# Substitutions in a nanobody against 7,8-dihydroneopterin aldolase

The target is 7,8-dihydroneopterin aldolase from Verrucomicrobiaceae.

Target sequence: MESLHQIEIRRLKVSCHIGVPEEERALPQQLRVTVKLTSATPFEAMGDEISRTLDYAALASAIQDLSSARPRRLIETLAADVADLVLESPVVKSVEVTVEKHILPDTECVAVHLRRGR

Starting nanobody, numbered sequentially rather than by an antibody scheme: EVQLLESGGGEVQPGGSLRLSCAASGFTFSSYAMHWYRQAPGKQREWVSTITKFGRTYYAESVKGRFTISRDNAKNTLYLQMSSLRAEDTAVYYCARPKSGGSTEYVWGQGTLVTVKP

Predicted structure:
């Protein structure tokens, strides 16, 4: 059985001009983005060296930049954009992206989930 | 204190060109994605273009192919080169960035007026 070595950035605050109606999309909204990625390098092979793992602080910052960089109608689009960004890193074997939006009064959020492999 | 100061606006004929500048101070310019927005009279402010801290560029469909965003980190200056200007490009143009990575609150410049005369 193959071990999975995963890194998770949980519920990152991002700003996005989002929504199908133009009026909603005109103003930025806060969303939450979760990224769970599978490392191609096993944790024990990293030699306790920061250079041998993903720079998750830089990744989180890049996800925030990407989220605010253009308006989108659908949170599915943001999820796909985030997955593409994460997979640019060669250490990432696969990624799961969750985007949460508060749009309904009787639930904590509406969320979309995307899983993508190399 | 974070300050953004736009310049370079003016009157121009259809088909003409202008270059807008945004002088930034009070923060580490190279660490932020920077945005251009515009607001025509009686309309909501709309996103025009973004350049990330890593140099990726994004454009609204209405300006793609005609506008070029760039940055000079040594001079702490953001630029928007506008060409093939049309009457519908008449607006006050603002440079902006989020107050922090996930914030829906933005720091805005004072704006610079671009008028494309019919």
């Amino acid at each position: 059985m193959e071990s999975l070595h995963q890194i998770e950035i949980r519920r990152l605050k991002v700003s996005c001009h989002i929504g199908v109606p133009e009026e909603e999309r005109a103003l930025p909204q806060q969303l939450r983005v979760t990224v769970k990625l599978t490392s191609a390098t096993p944790f024990e092979a990293m030699g306790d060296e920061i250079s041998r793992t993903l720079d998750y602080a830089a990744l989180a910052s890049a996800i925030q930049d990407l989220s605010s960089a253009r308006p989108r109608r659908l949170i599915e689009t943001l999820a796909a954009d985030v997955a593409d960004l994460v997979l640019e890193s060669p250490v990432v074997k696969s990624v799961e992206v969750t985007v949460e939006k508060h749009i309904l009064p009787d639930t904590e959020c509406v969320a979309v989930h995307l899983r993508r492999g190399r | 204190e974070v300050q953004l100061l736009e310049s370079g606006g003016g009157e121009v004929q259809p088909g003409g060109s202008l270059r807008l500048s945004c002088a930034a101070s009070g923060f580490t310019f190279s660490s932020y994605a920077m945005h251009w927005y515009r607001q025509a009279p009686g309309k909501q402010r709309e996103w025009v273009s973004t350049i990330t801290k890593f140099g990726r560029t994004y454009y609204a469909e209405s300006v793609k192919g005609r506008f070029t965003i760039s940055r000079d980190n040594a001079k702490n200056t953001l630029y928007l080169q506008m060409s093939s200007l049309r009457a519908e490009d008449t607006a006050v143009y603002y440079c902006a960035r989020p107050k922090s990575g996930g914030s829906t609150e933005y720091v805005w410049g004072q704006g610079t007026l671009v008028t494309v005369k019919p």

All structures and binding outcomes here come from computation, and none has been measured.

## Step 1: Y106N

The predicted effect of Y106N is negative. In the starting design, our first reference, Tyr106 of the binder's CDR3 loop rests against target Pro28. With asparagine, the nanobody cannot be placed reliably. Aromatic rings pair well with proline, and a small amide probably cannot replace that surface.

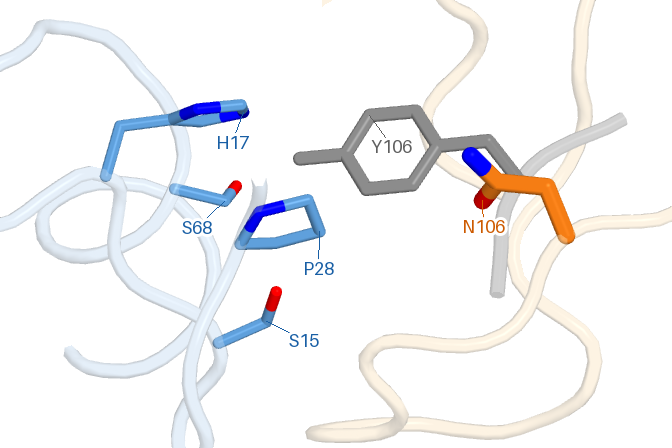
Y106N, with the old side chain in gray, the new one in orange, and target Ser15, His17, Pro28 and Ser68 in blue. In every panel, a dashed line is a polar contact in that particular model; the description keeps to bonds found in a majority of the models.

## Step 2: P98N

P98N is predicted to stabilize the complex greatly, and this variant becomes the reference. Pro98 in CDR3 has no steady target contact, while asparagine only grazes target Ser15 and Ser68. Binder Tyr37 also loses its packing against target His17. These contacts hardly account for the gain; removing proline's backbone constraint may let the loop settle better.

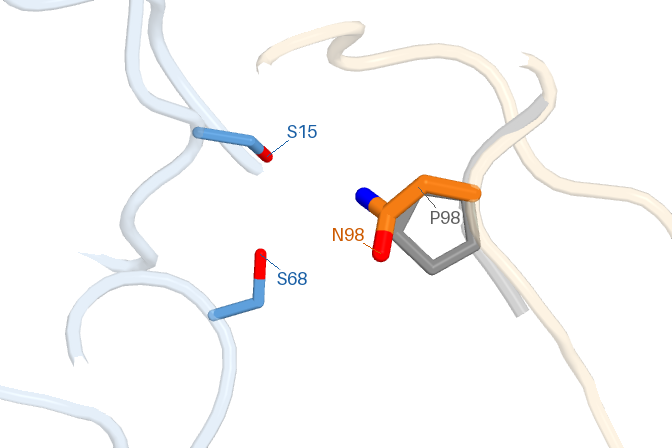
P98N beside target Ser15 and Ser68.

## Step 3: T57I

T57I has a positive predicted effect and is carried forward. Neither residue at this CDR2 position holds a contact with the target, although the binder's framework Gln44 now meets target Ala26. Any benefit is probably indirect.

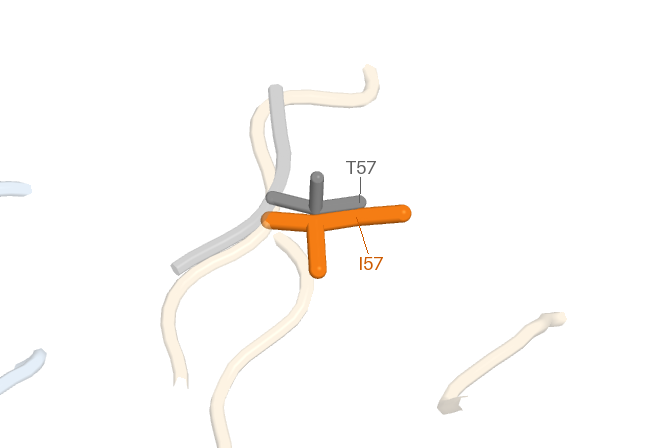
T57I, with no target residue near enough to draw.

## Step 4: T104V

T104V leaves predicted stability essentially unchanged and is not kept. In CDR3, threonine and valine both lie against target Ser15, Pro28, Gln29 and Gln30. Their branched shapes are nearly identical, which suggests that fit matters more here than threonine's hydroxyl.

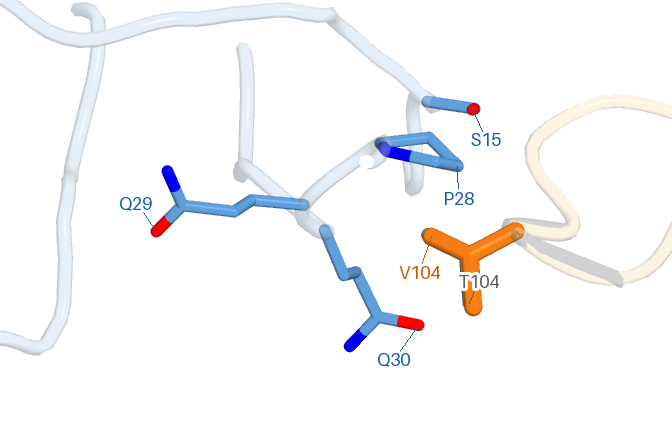
T104V among target Ser15, Pro28, Gln29 and Gln30.

## Step 5: H35L

H35L is predicted to destabilize the complex severely. His35 in CDR1 sits against target Ser68, whereas leucine only skims Ser68 and neighboring Ala69. The flat, polar ring may suit this spot better than a branched hydrocarbon.

The wider interface shifts too. Binder Thr50 and Asn98 gain hydrogen bonds and Tyr58 reaches target Arg70, but binder Gln44, Thr52 and Tyr106 lose their packing against target Ala26, Asp65 and Pro28, respectively.

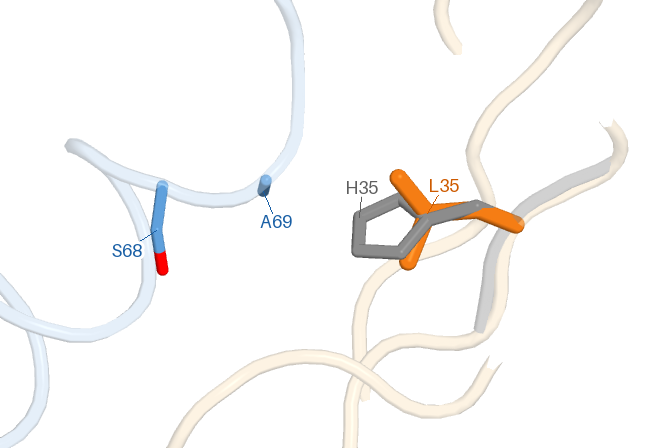
H35L near target Ser68 and Ala69, with the old binder superimposed on the new pose.

## Step 6: G101N

For G101N, the predicted effect is negative. Gly101 in CDR3 brushes target Gln64, and asparagine makes a backbone hydrogen bond to it. That contact does not explain the loss. The loop may depend on backbone angles that glycine adopts most easily.

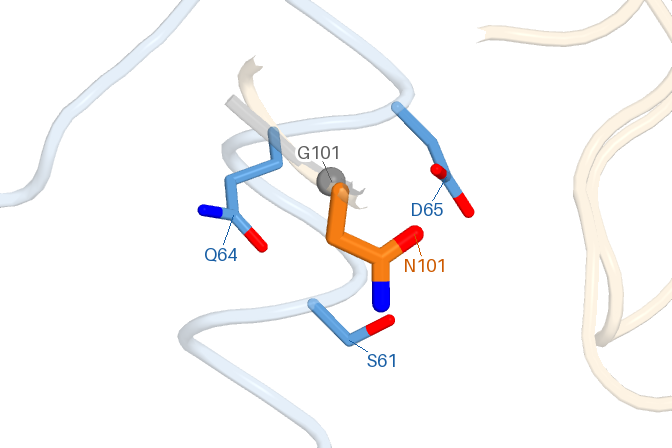
G101N alongside target Ser61, Gln64 and Asp65.

## Step 7: S31D

S31D is neutral in the prediction, so the reference keeps serine. Neither side chain at this CDR1 position engages the target consistently, and the added charge probably faces solvent.

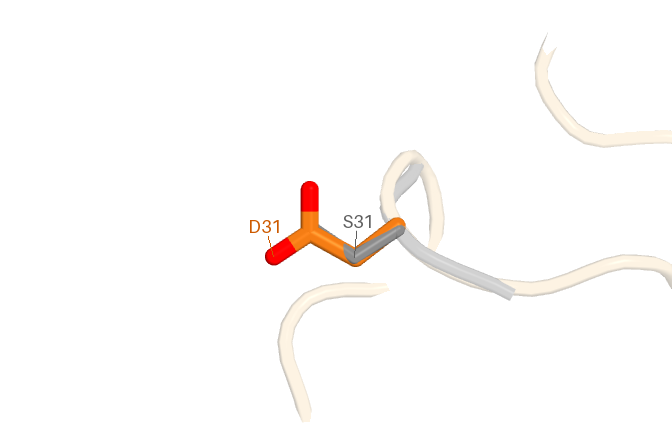
S31D, with no target residue within drawing range.

## Step 8: T104Q

T104Q has a strongly negative predicted effect. Glutamine retains the contact with target Pro28 and hydrogen-bonds to the backbone of target Gln30, but gives up threonine's packing against target Ser15, Gln29 and Gln30. Since valine is tolerated, the site appears to favor a compact, branched residue over a long, flexible one.

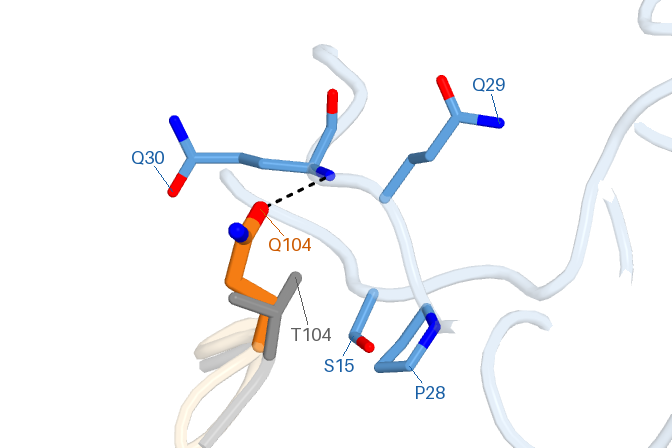
T104Q with target Ser15, Pro28, Gln29 and Gln30.

## Step 9: G102V

A large destabilization is predicted for G102V. Gly102 in CDR3 lightly touches target Lys13, Val14, Ser15, Gln30 and Gln64, and the valine variant has no dependable binding pose. Where the loop passes so close to the target, a side chain may crowd it or distort the turn.

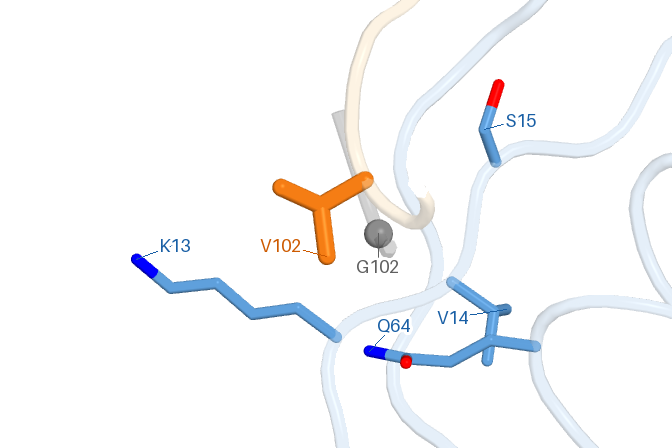
G102V next to target Lys13, Val14, Ser15 and Gln64.

## Step 10: Y106F

Y106F is predicted to destabilize the complex. Both rings lie against target Pro28, so that contact does not explain the difference. Phenylalanine lacks only the hydroxyl, and together with Y106N this suggests that both the ring and its polar tip contribute.

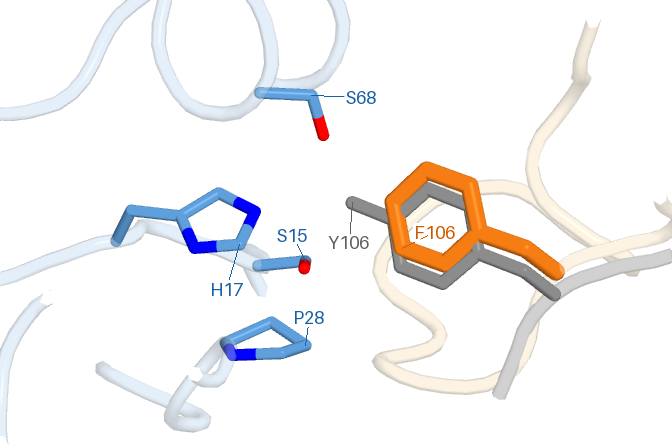
Y106F amid target Ser15, His17, Pro28 and Ser68.

## Step 11: G101Y

With G101Y, the predicted effect is strongly negative. Glycine's light contact with target Gln64 gives way to a complex that cannot be modelled with confidence. As with asparagine, lost backbone freedom may be responsible, perhaps compounded by bulk.

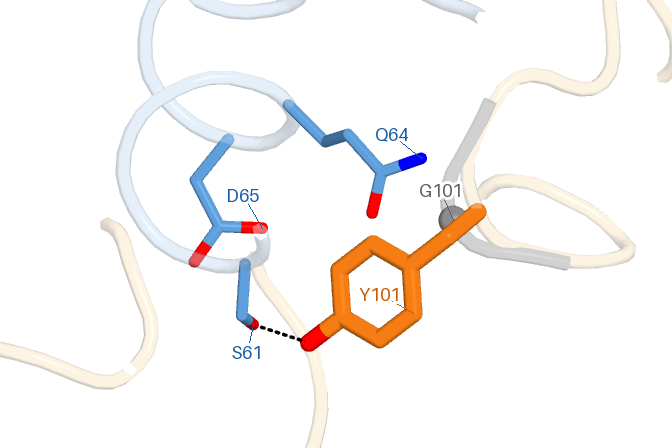
G101Y near target Ser61, Gln64 and Asp65.

## Step 12: G102Y

G102Y is predicted to destabilize the complex sharply. In place of glycine's glancing contacts, tyrosine presses against target Lys13 and Val14 and makes a backbone hydrogen bond to target Gln30. The binder's CDR2 also gains contacts, but binder Gln44 parts from target Ala26, and binder Thr104 from target Ser15. Taken with G102V, this suggests that accommodating a side chain here costs more than new contacts repay.

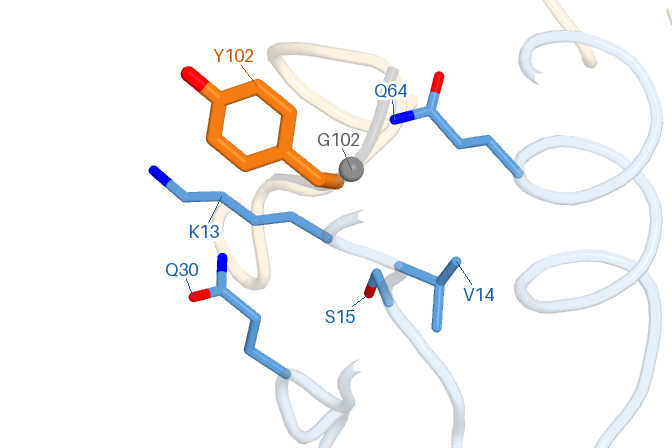
G102Y with target Lys13, Val14, Ser15, Gln30 and Gln64.

## Step 13: T50M

T50M is predicted to stabilize the complex and joins P98N/T57I in the reference. Thr50 in CDR2 contacts target Ala69, and methionine keeps that contact while reaching target Asp65. Binder Tyr37 regains its packing against target His17, while binder Ala33 loses contact with target Asp65. The longer, flexible, nonpolar side chain may better fill the space at the end of the target's helix.

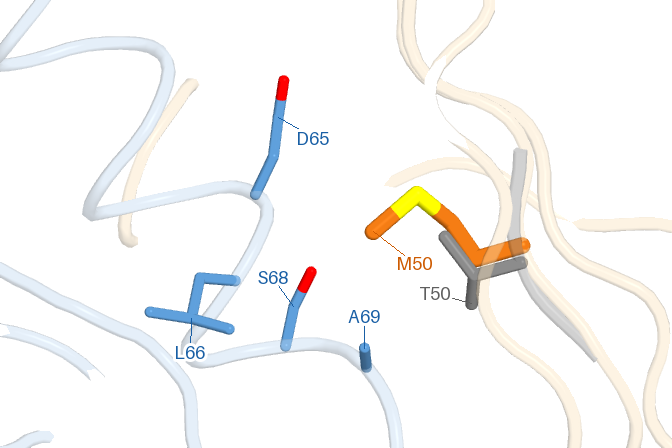
T50M beside target Asp65, Leu66, Ser68 and Ala69.

## Step 14: N98G

The predicted effect of N98G is strongly negative. Binder Asn98 only grazes target Ser15 and Ser68, yet with glycine the nanobody's placement becomes uncertain. Simply lacking proline is therefore not enough. Asparagine may help shape CDR3, or glycine may leave it too loose.

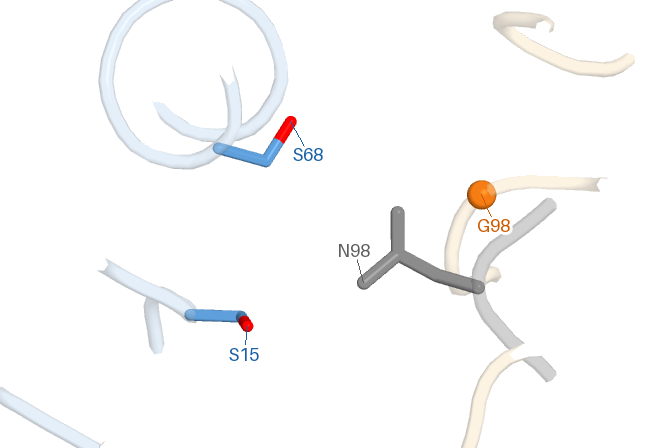
N98G near target Ser15 and Ser68, with the variant superimposed on the earlier design's pose.

## Step 15: T52H

T52H greatly destabilizes the complex in the prediction. Thr52 in CDR2 rests against target Asp65, and the histidine variant yields no trustworthy pose. A rigid ring may be too large to fit against this helix.

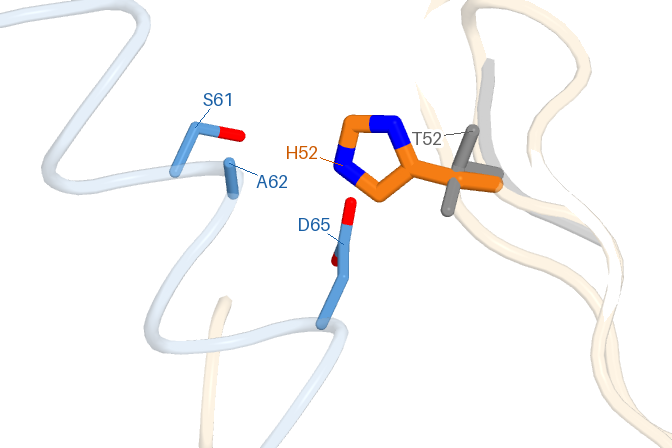
T52H near target Ser61, Ala62 and Asp65, with the variant overlaid on the earlier design's pose.

## Step 16: T104V

Tried on the reference that now carries Met50, T104V again has a neutral predicted effect, and threonine stays. Valine preserves the contacts with target Ser15, Pro28, Gln29 and Gln30, supporting the idea that shape governs this position.

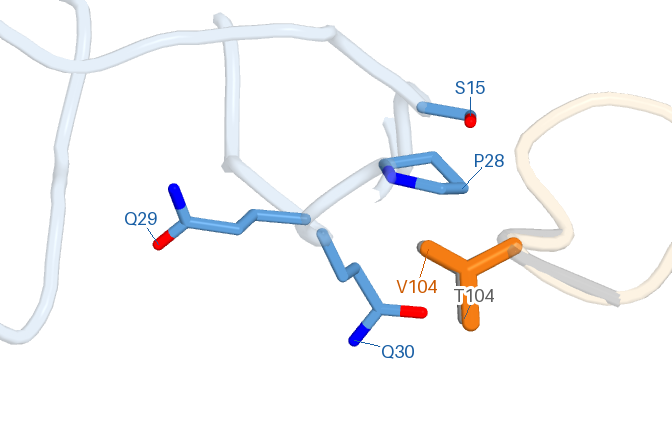
T104V surrounded by target Ser15, Pro28, Gln29 and Gln30.

## Step 17: R56Y

R56Y has a negative predicted effect. Arg56 in CDR2 forms a salt bridge with target Glu88, which tyrosine replaces with a hydrogen bond. A neutral hydroxyl is probably a poorer partner for the carboxylate than arginine's positive charge.

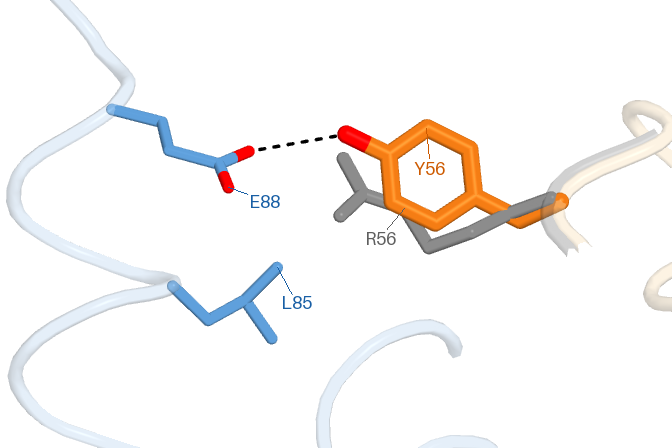
R56Y beside target Leu85 and Glu88.

## The resulting design: T50M/T57I/P98N

The best design carries T50M/T57I/P98N. It is predicted to form a much more stable complex than the starting nanobody, and its interface is modelled with confidence.

Final sequence: EVQLLESGGGEVQPGGSLRLSCAASGFTFSSYAMHWYRQAPGKQREWVSMITKFGRIYYAESVKGRFTISRDNAKNTLYLQMSSLRAEDTAVYYCARNKSGGSTEYVWGQGTLVTVKP

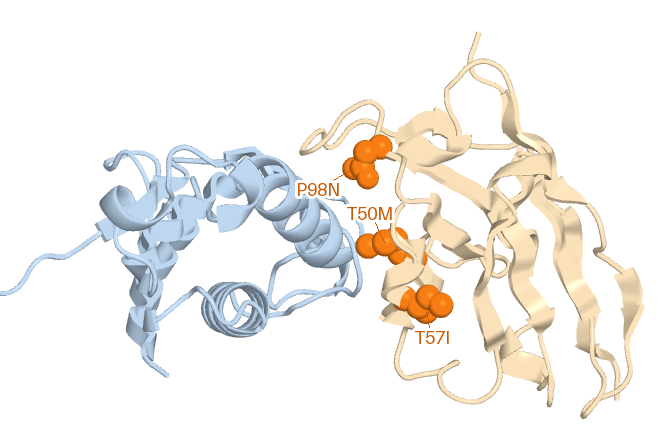
The whole final complex, with the target in pale blue, the binder in pale orange and the T50M/T57I/P98N side chains as orange spheres.

## What this target wants from a binder

The predictions favor close packing along the target from Asp65 to Pro71. Binder Met50 spans target Asp65 and Ala69, with a small Thr52 and a polar His35 ring nearby. The binder's aromatic Trp47 and Tyr58 together cover target Leu66 and Ala69 to Pro71, while its Tyr37 and Gln44 meet target His17 and Ala26, though none of these binder positions is varied. A positive charge at binder position 56 is favored opposite target Glu88, and isoleucine at binder position 57 seems to help indirectly.

In CDR3, the predictions favor asparagine at 98, glycine at 101 and 102, threonine or valine at 104, and tyrosine at 106. In the final model, the backbones of binder Gly101 and Ser103 hydrogen-bond to target Gln64 and Ser15, respectively. Binder Tyr106 both covers target Pro28 and hydrogen-bonds to target Ser15, which may explain its advantage over phenylalanine.

The predictions argue against adding bulk at binder positions 52, 101, 102 and 104, placing leucine at 35 or glycine at 98, and removing the charge at 56 or the hydroxyl at 106. They also caution against trading an existing fit for a new hydrogen bond, since several variants gain one and are still predicted to bind less well.